Scientist: The surface this binder covers is mostly a beta sheet, along with its edge and neighboring loops. It belongs to the Gnk2-homologous domain of cysteine-rich repeat secretory protein 26 from Arabidopsis thaliana.

The target sequence is YKRMFYMQNPTNVTNDPKRFEDKRRDLLHKLMLEATKDSKENGAKGLLYAVGEMRIGRNKMYAMVQCTQDLWQTGCHVCLEWITQMKYGEFFYRKPGGRVCGRSCSFRYELYPF

The starting 70-residue minibinder is SSPRTRRKWSRSLAITLPYMRRVRAIDEAGSPDAEAGLLRVAKDLLRASAEANGDAPSRASLGYPITIVV

How do they fit together?

Colleague: Every structure and binding outcome here is computed, not measured. The binder's first two helices lie across the sheet, and a short binder strand pairs with the edge formed by target M4 through Q8.

Scientist: The first trial is V23Y/L46F. Binder V23, in the first helix, touches target F5, G102 and R103, while L46, in the second, touches target M7. What happens?

Colleague: The pair ranks far worse than the start. Y23 hydrogen-bonds to the backbone of target R3 and M4, and F46 still meets M7, but binder A34 and V41 lose target contacts. The added bulk may displace the second helix, though neither mutation can be singled out.

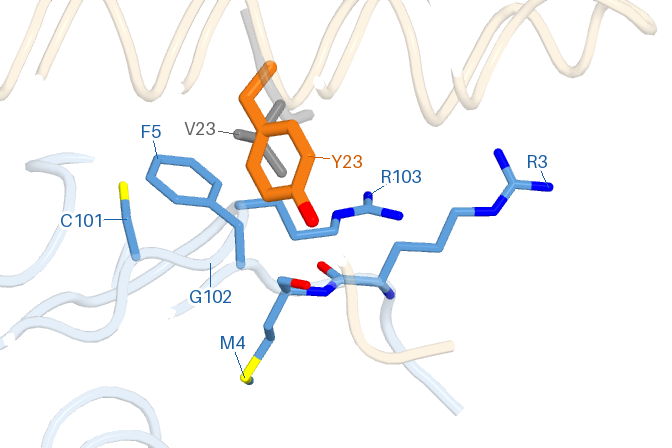
V23Y beside target R3, M4, F5 and R103, with the old side chain gray, the new one orange and target residues blue. The close-ups each come from a single predicted structure, whose polar contacts are dashed; some don't hold up in repeat predictions, and the text doesn't count them.

Scientist: What about A42F? This second-helix alanine rests against target F5.

Colleague: Predicted affinity decreases sharply. F42 reaches target M7 as well as F5, but the space probably cannot take a ring without strain.

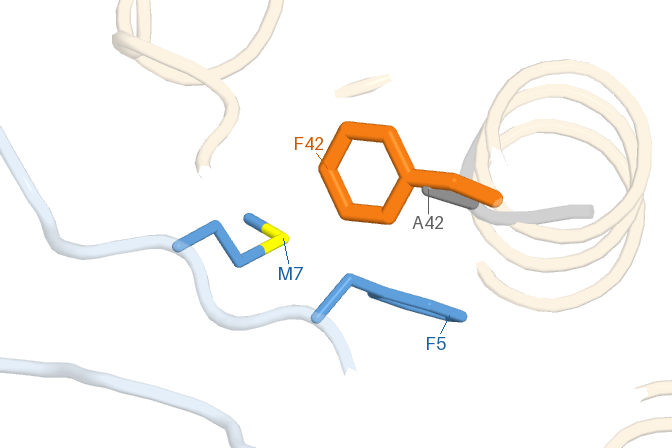
A42F beside target F5 and M7.

Scientist: M20E changes a first-helix methionine nestled against target Q66, T68, C105 and S106. How does it fare?

Colleague: It comes out far behind the start in the prediction. The binder cannot be placed reliably, so its new contacts are unknown. A likely cause is the cost of burying a charge where a nonpolar side chain fits.

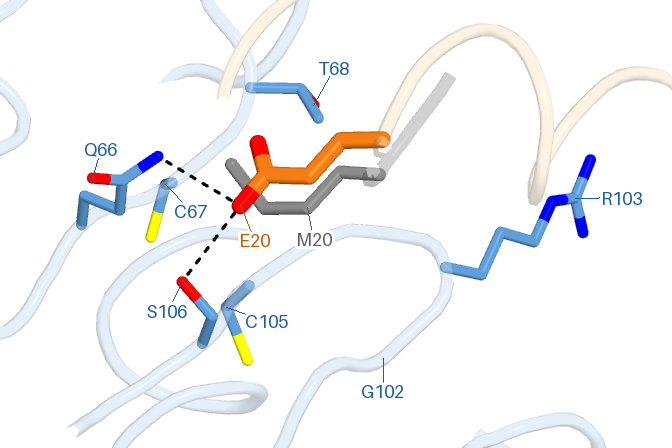
M20E among target Q66, T68, C105 and S106.

Scientist: And P65R, in the binder's strand, where proline touches target Q8 and P10?

Colleague: That is computed to be favorable, and the variant becomes the current lead. R65 makes a backbone-to-backbone hydrogen bond with target Q8. Proline has no amide hydrogen to donate, so the gain may reflect better strand pairing more than arginine's charge.

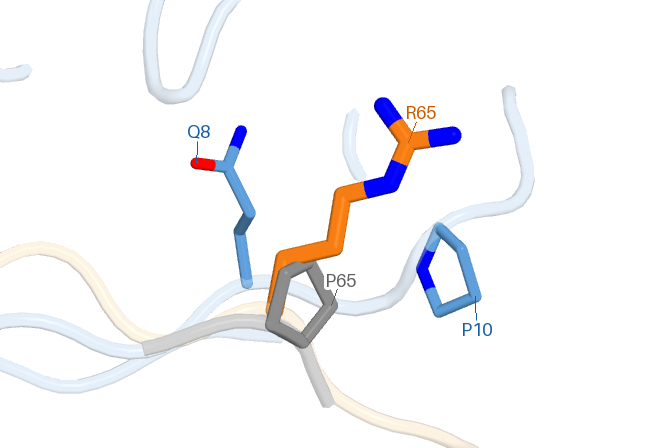
P65R beside target Q8 and P10.

Scientist: With R65 in place, what does T67V/I68V do? Binder T67 pairs with target Y6, and I68 only grazes target M4 and F5.

Colleague: The ranking is about the same, so neither is kept. V67 preserves the backbone bond and packing with Y6. Old and new residues are all beta-branched, which probably suits the strand equally well.

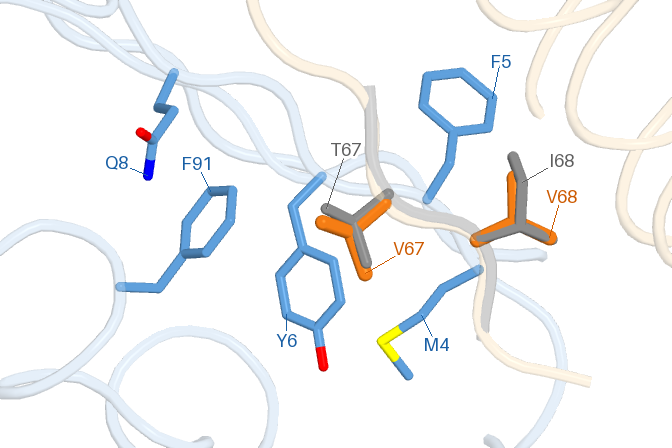
T67V/I68V near target M4, F5 and Y6.

Scientist: In the current lead, L17 on the first helix contacts target Q66. What comes of L17M?

Colleague: Predicted affinity is essentially unchanged, and leucine stays. Methionine also reaches target T68, but that contact seems to add little.

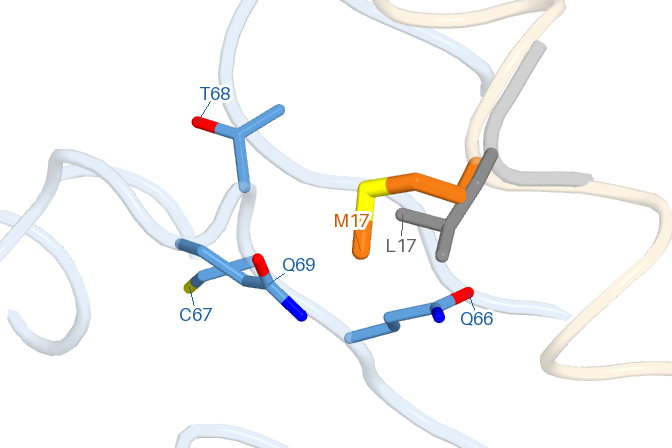
L17M near target Q66 and T68.

Scientist: How about I68P, at that strand position grazing target M4 and F5?

Colleague: It ranks better and joins R65 in the current lead. P68 itself still makes little contact, but binder L38 now meets target M4, and binder P57 meets target Y112. Position 68 lies between residues that bond to the target, so proline may steady the strand without removing a needed hydrogen bond.

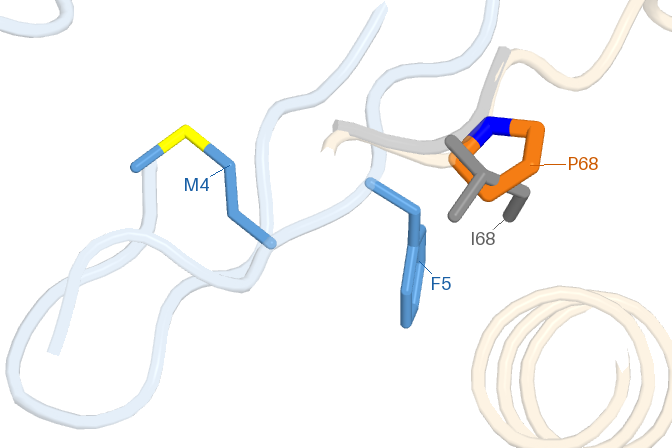
I68P near target M4 and F5.

Scientist: A42Y replaces the binder alanine against target F5. What is the result?

Colleague: This one is computed to be unfavorable. Y42 adds contact with target M7 and a hydrogen bond to the C101 backbone, while binder V23 loses target F5 and binder S12 loses its bond to target F114. As with phenylalanine, the ring probably crowds a tight spot.

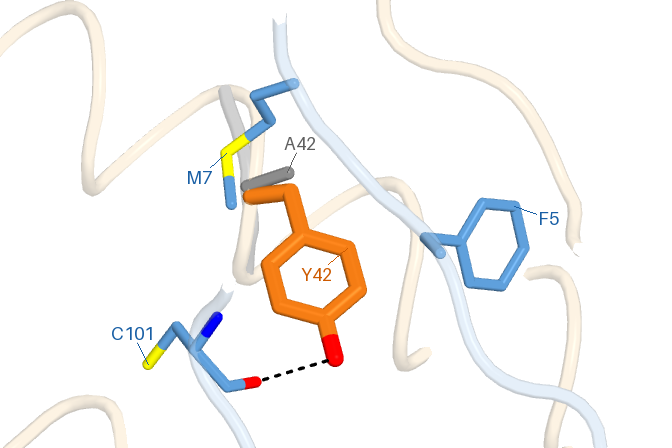
A42Y beside target F5, M7 and C101.

Scientist: Binder D27, in the first helix, touches target R3, forms a salt bridge with R103 and bonds to the Y1 backbone. What does D27Y do?

Colleague: Predicted affinity decreases. Tyrosine still touches both arginines, but the salt bridge and hydrogen bond go, as does the bridge from binder E28 to R103. This positive patch appears to prefer an acidic partner.

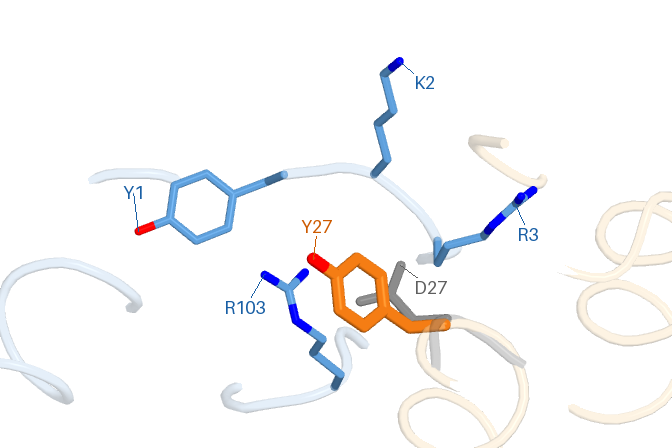
D27Y near target Y1, R3 and R103.

Scientist: And S58A, in the third helix, where serine just brushes target Y112?

Colleague: It comes out level with the current lead and is not kept. Alanine sits more fully against Y112, while binder K8 loses target F114. Both changes may be minor, or they may cancel.

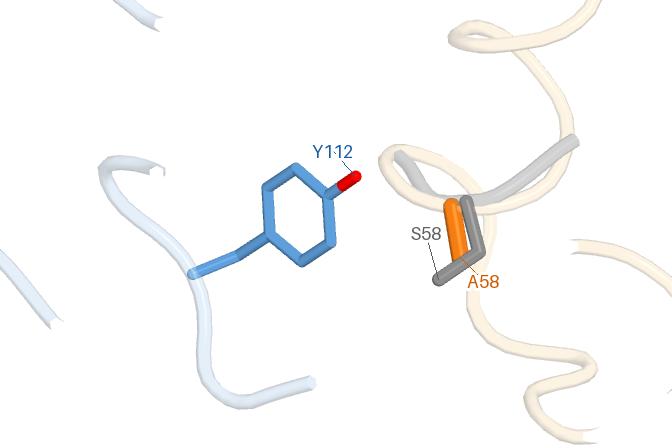
S58A beside target Y112.

Scientist: V23W/S31E changes the valine against target F5, G102 and R103, plus a binder loop serine that skims target R3. How does that rank?

Colleague: Far worse. W23 reaches R3 but loses F5, binder D27 and A34 lose their packing against R3, and E31 has no consistent target contact. Crowding at position 23 would fit the tyrosine trial too, though each includes another mutation.

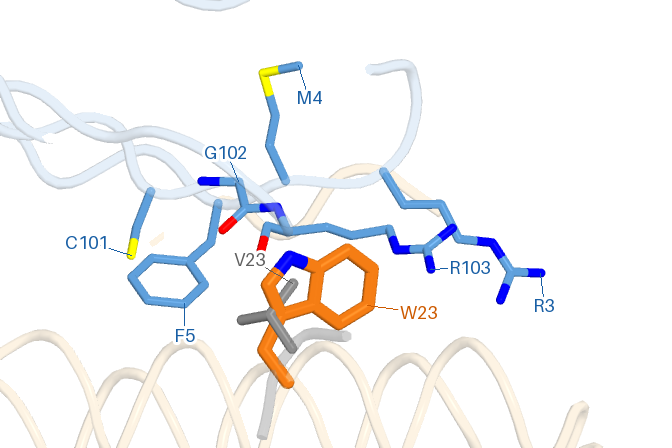
V23W among target R3, F5, G102 and R103.

Scientist: What about I26H? That first-helix isoleucine hardly reaches target R3.

Colleague: It falls behind in the prediction. The H26 backbone gains a hydrogen bond to R3, but binder L38 and P57 lose target M4 and Y112. Those contacts arrive with I68P, so a shift in how the binder sits may explain the loss.

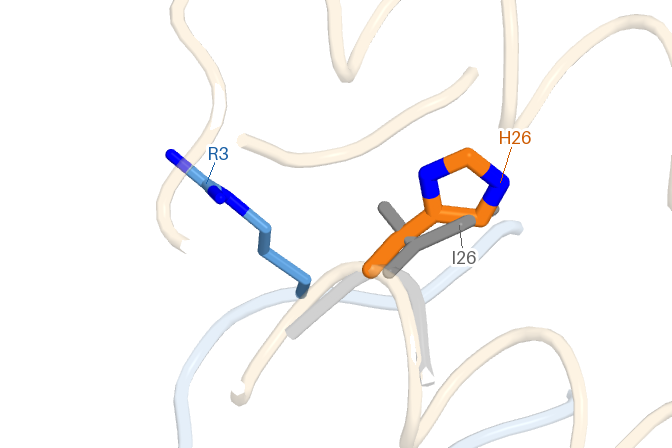
I26H near target R3.

Scientist: Binder L46 lies against target M7. How does L46I compare?

Colleague: The two rank about equally, and leucine remains. Isoleucine keeps the M7 contact, although binder L45 loses its own. The site seems to tolerate another nonpolar shape of the same size.

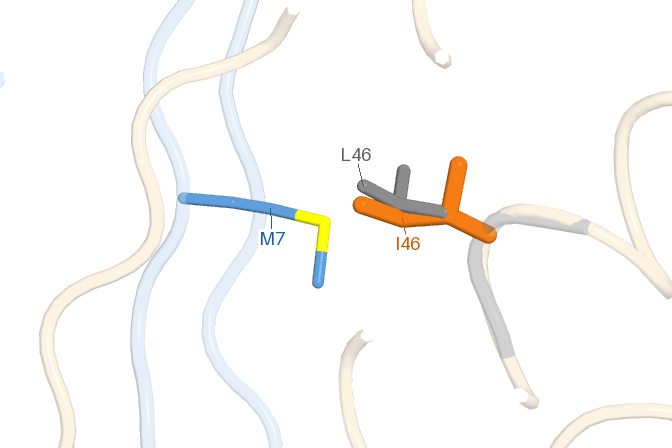
L46I beside target M7.

Scientist: Binder R24, in the first helix, hydrogen-bonds to target T68, S104 and the R103 backbone, and forms a salt bridge with D70. What happens with R24K?

Colleague: Predicted affinity holds about steady, and arginine stays. Lysine remains against the similarly charged R103 but loses all those bonds. The contacts do not explain why that costs so little.

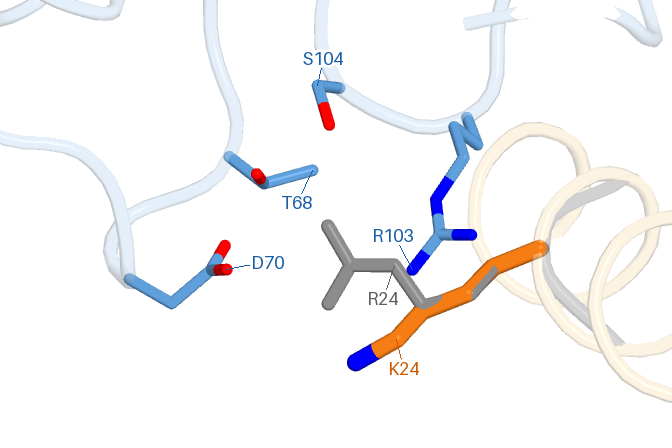
R24K near target T68, D70, R103 and S104.

Scientist: And V41M, where the second-helix valine leans on target F5?

Colleague: It is computed to be roughly neutral and is not carried forward. Methionine makes only glancing contact with F5, suggesting that close packing from this position is dispensable.

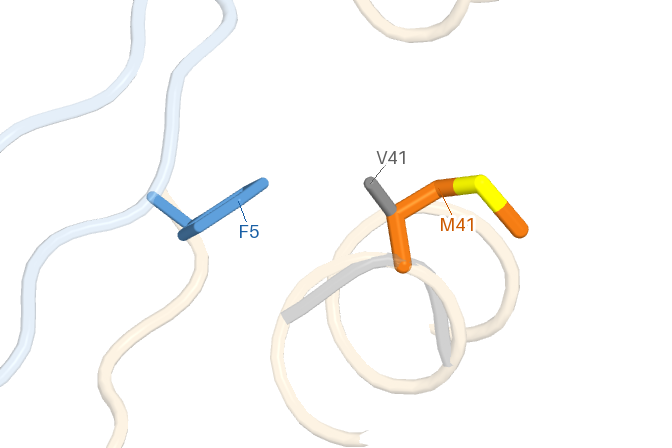
V41M beside target F5.

Scientist: Y19L changes a first-helix tyrosine that scarcely meets target C101. Where does it land?

Colleague: About even in the ranking, so tyrosine stays. Leucine makes just as little contact, probably leaving the position with little influence.

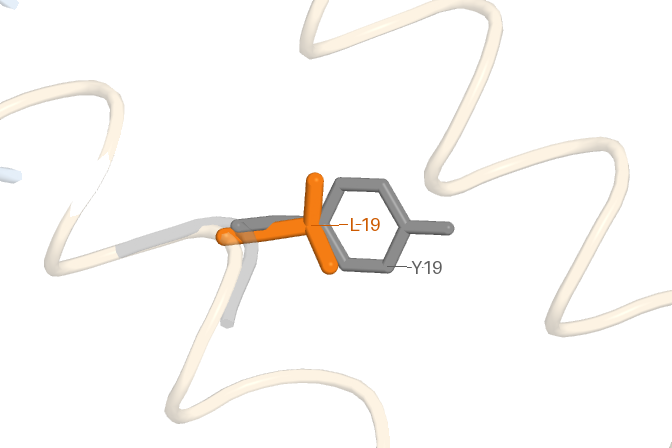
Y19L, with no target residue near enough to be drawn.

Scientist: What does R4E/V69R do? Binder R4, in the first helix, has no lasting target contact. Binder V69 pairs with the target M4 backbone and touches M4 and Y6.

Colleague: Predicted affinity increases, and both mutations enter the current lead. R69 keeps the backbone bond and M4 contact while trading target Y6 for Y88, and E4 still has no stable partner. Arginine's longer reach may help, but this trial cannot separate the two mutations.

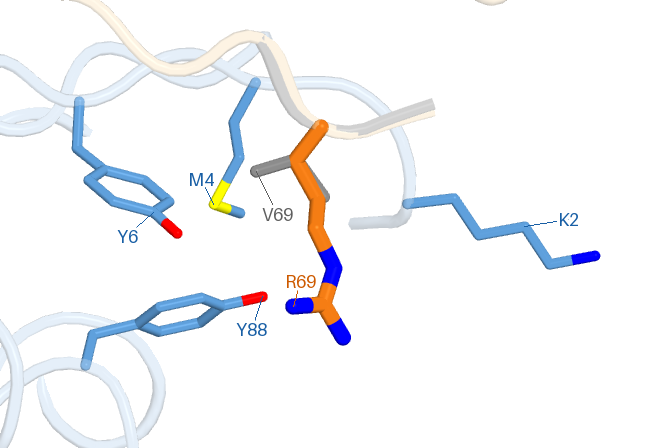
V69R near target M4, Y6 and Y88.

Scientist: And V23H alone, replacing the valine against target F5, G102 and R103?

Colleague: It ranks worse than the current lead. Histidine hydrogen-bonds to the backbone of target R3 and C101 but loses F5, and binder D27, L38 and V41 each lose a contact. Together with the tyrosine and tryptophan variants, this suggests that a ring here disturbs its neighbors.

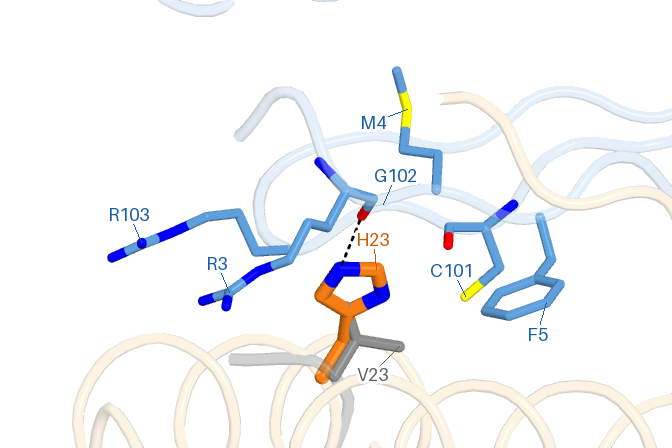
V23H among target R3, F5, C101 and R103.

Scientist: Which design ranks highest overall?

Colleague: The one carrying R4E/P65R/I68P/V69R. It comes out far ahead of the start in the prediction, with a confidently modelled interface.

Its sequence is SSPETRRKWSRSLAITLPYMRRVRAIDEAGSPDAEAGLLRVAKDLLRASAEANGDAPSRASLGYRITPRV

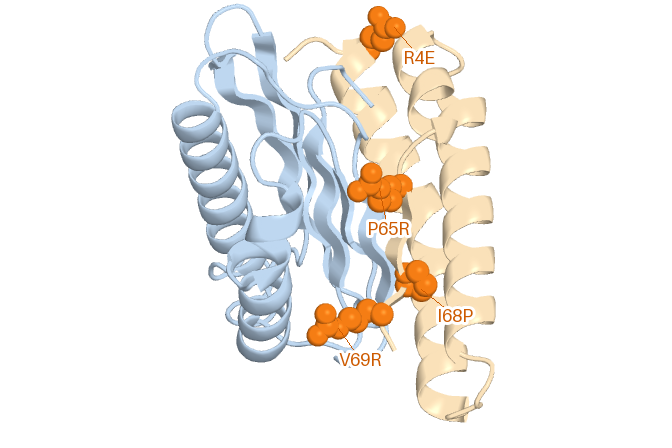
The final complex, with the target pale blue, the binder pale orange and side chains that differ from the start shown as orange spheres.

Scientist: So what does this target want from a binder?

Colleague: The predictions favor a strand whose positions 65, 67 and 69 pair with the backbone of target Q8, Y6 and M4. Proline is best avoided at 65, where a backbone bond can form, yet is favored at 68. Arginine at 69 ranks well in combination with glutamate at 4.

On the binder's helices, they favor nonpolar methionine at 20, compact valine at 23 and alanine at 42 against target F5, and an acid at 27 facing target R3 and R103. Binder W9, L13, L45 and Y64 also make broad contacts, though no trial varies them. Positions 17, 19, 24, 41 and 58 tolerate the replacements tried, as do 46 with isoleucine and 67 with valine.

The predictions disfavor a negative charge at 20, histidine at 26, tyrosine at 27, and rings at 23 or 42, even when those rings add contacts or hydrogen bonds of their own.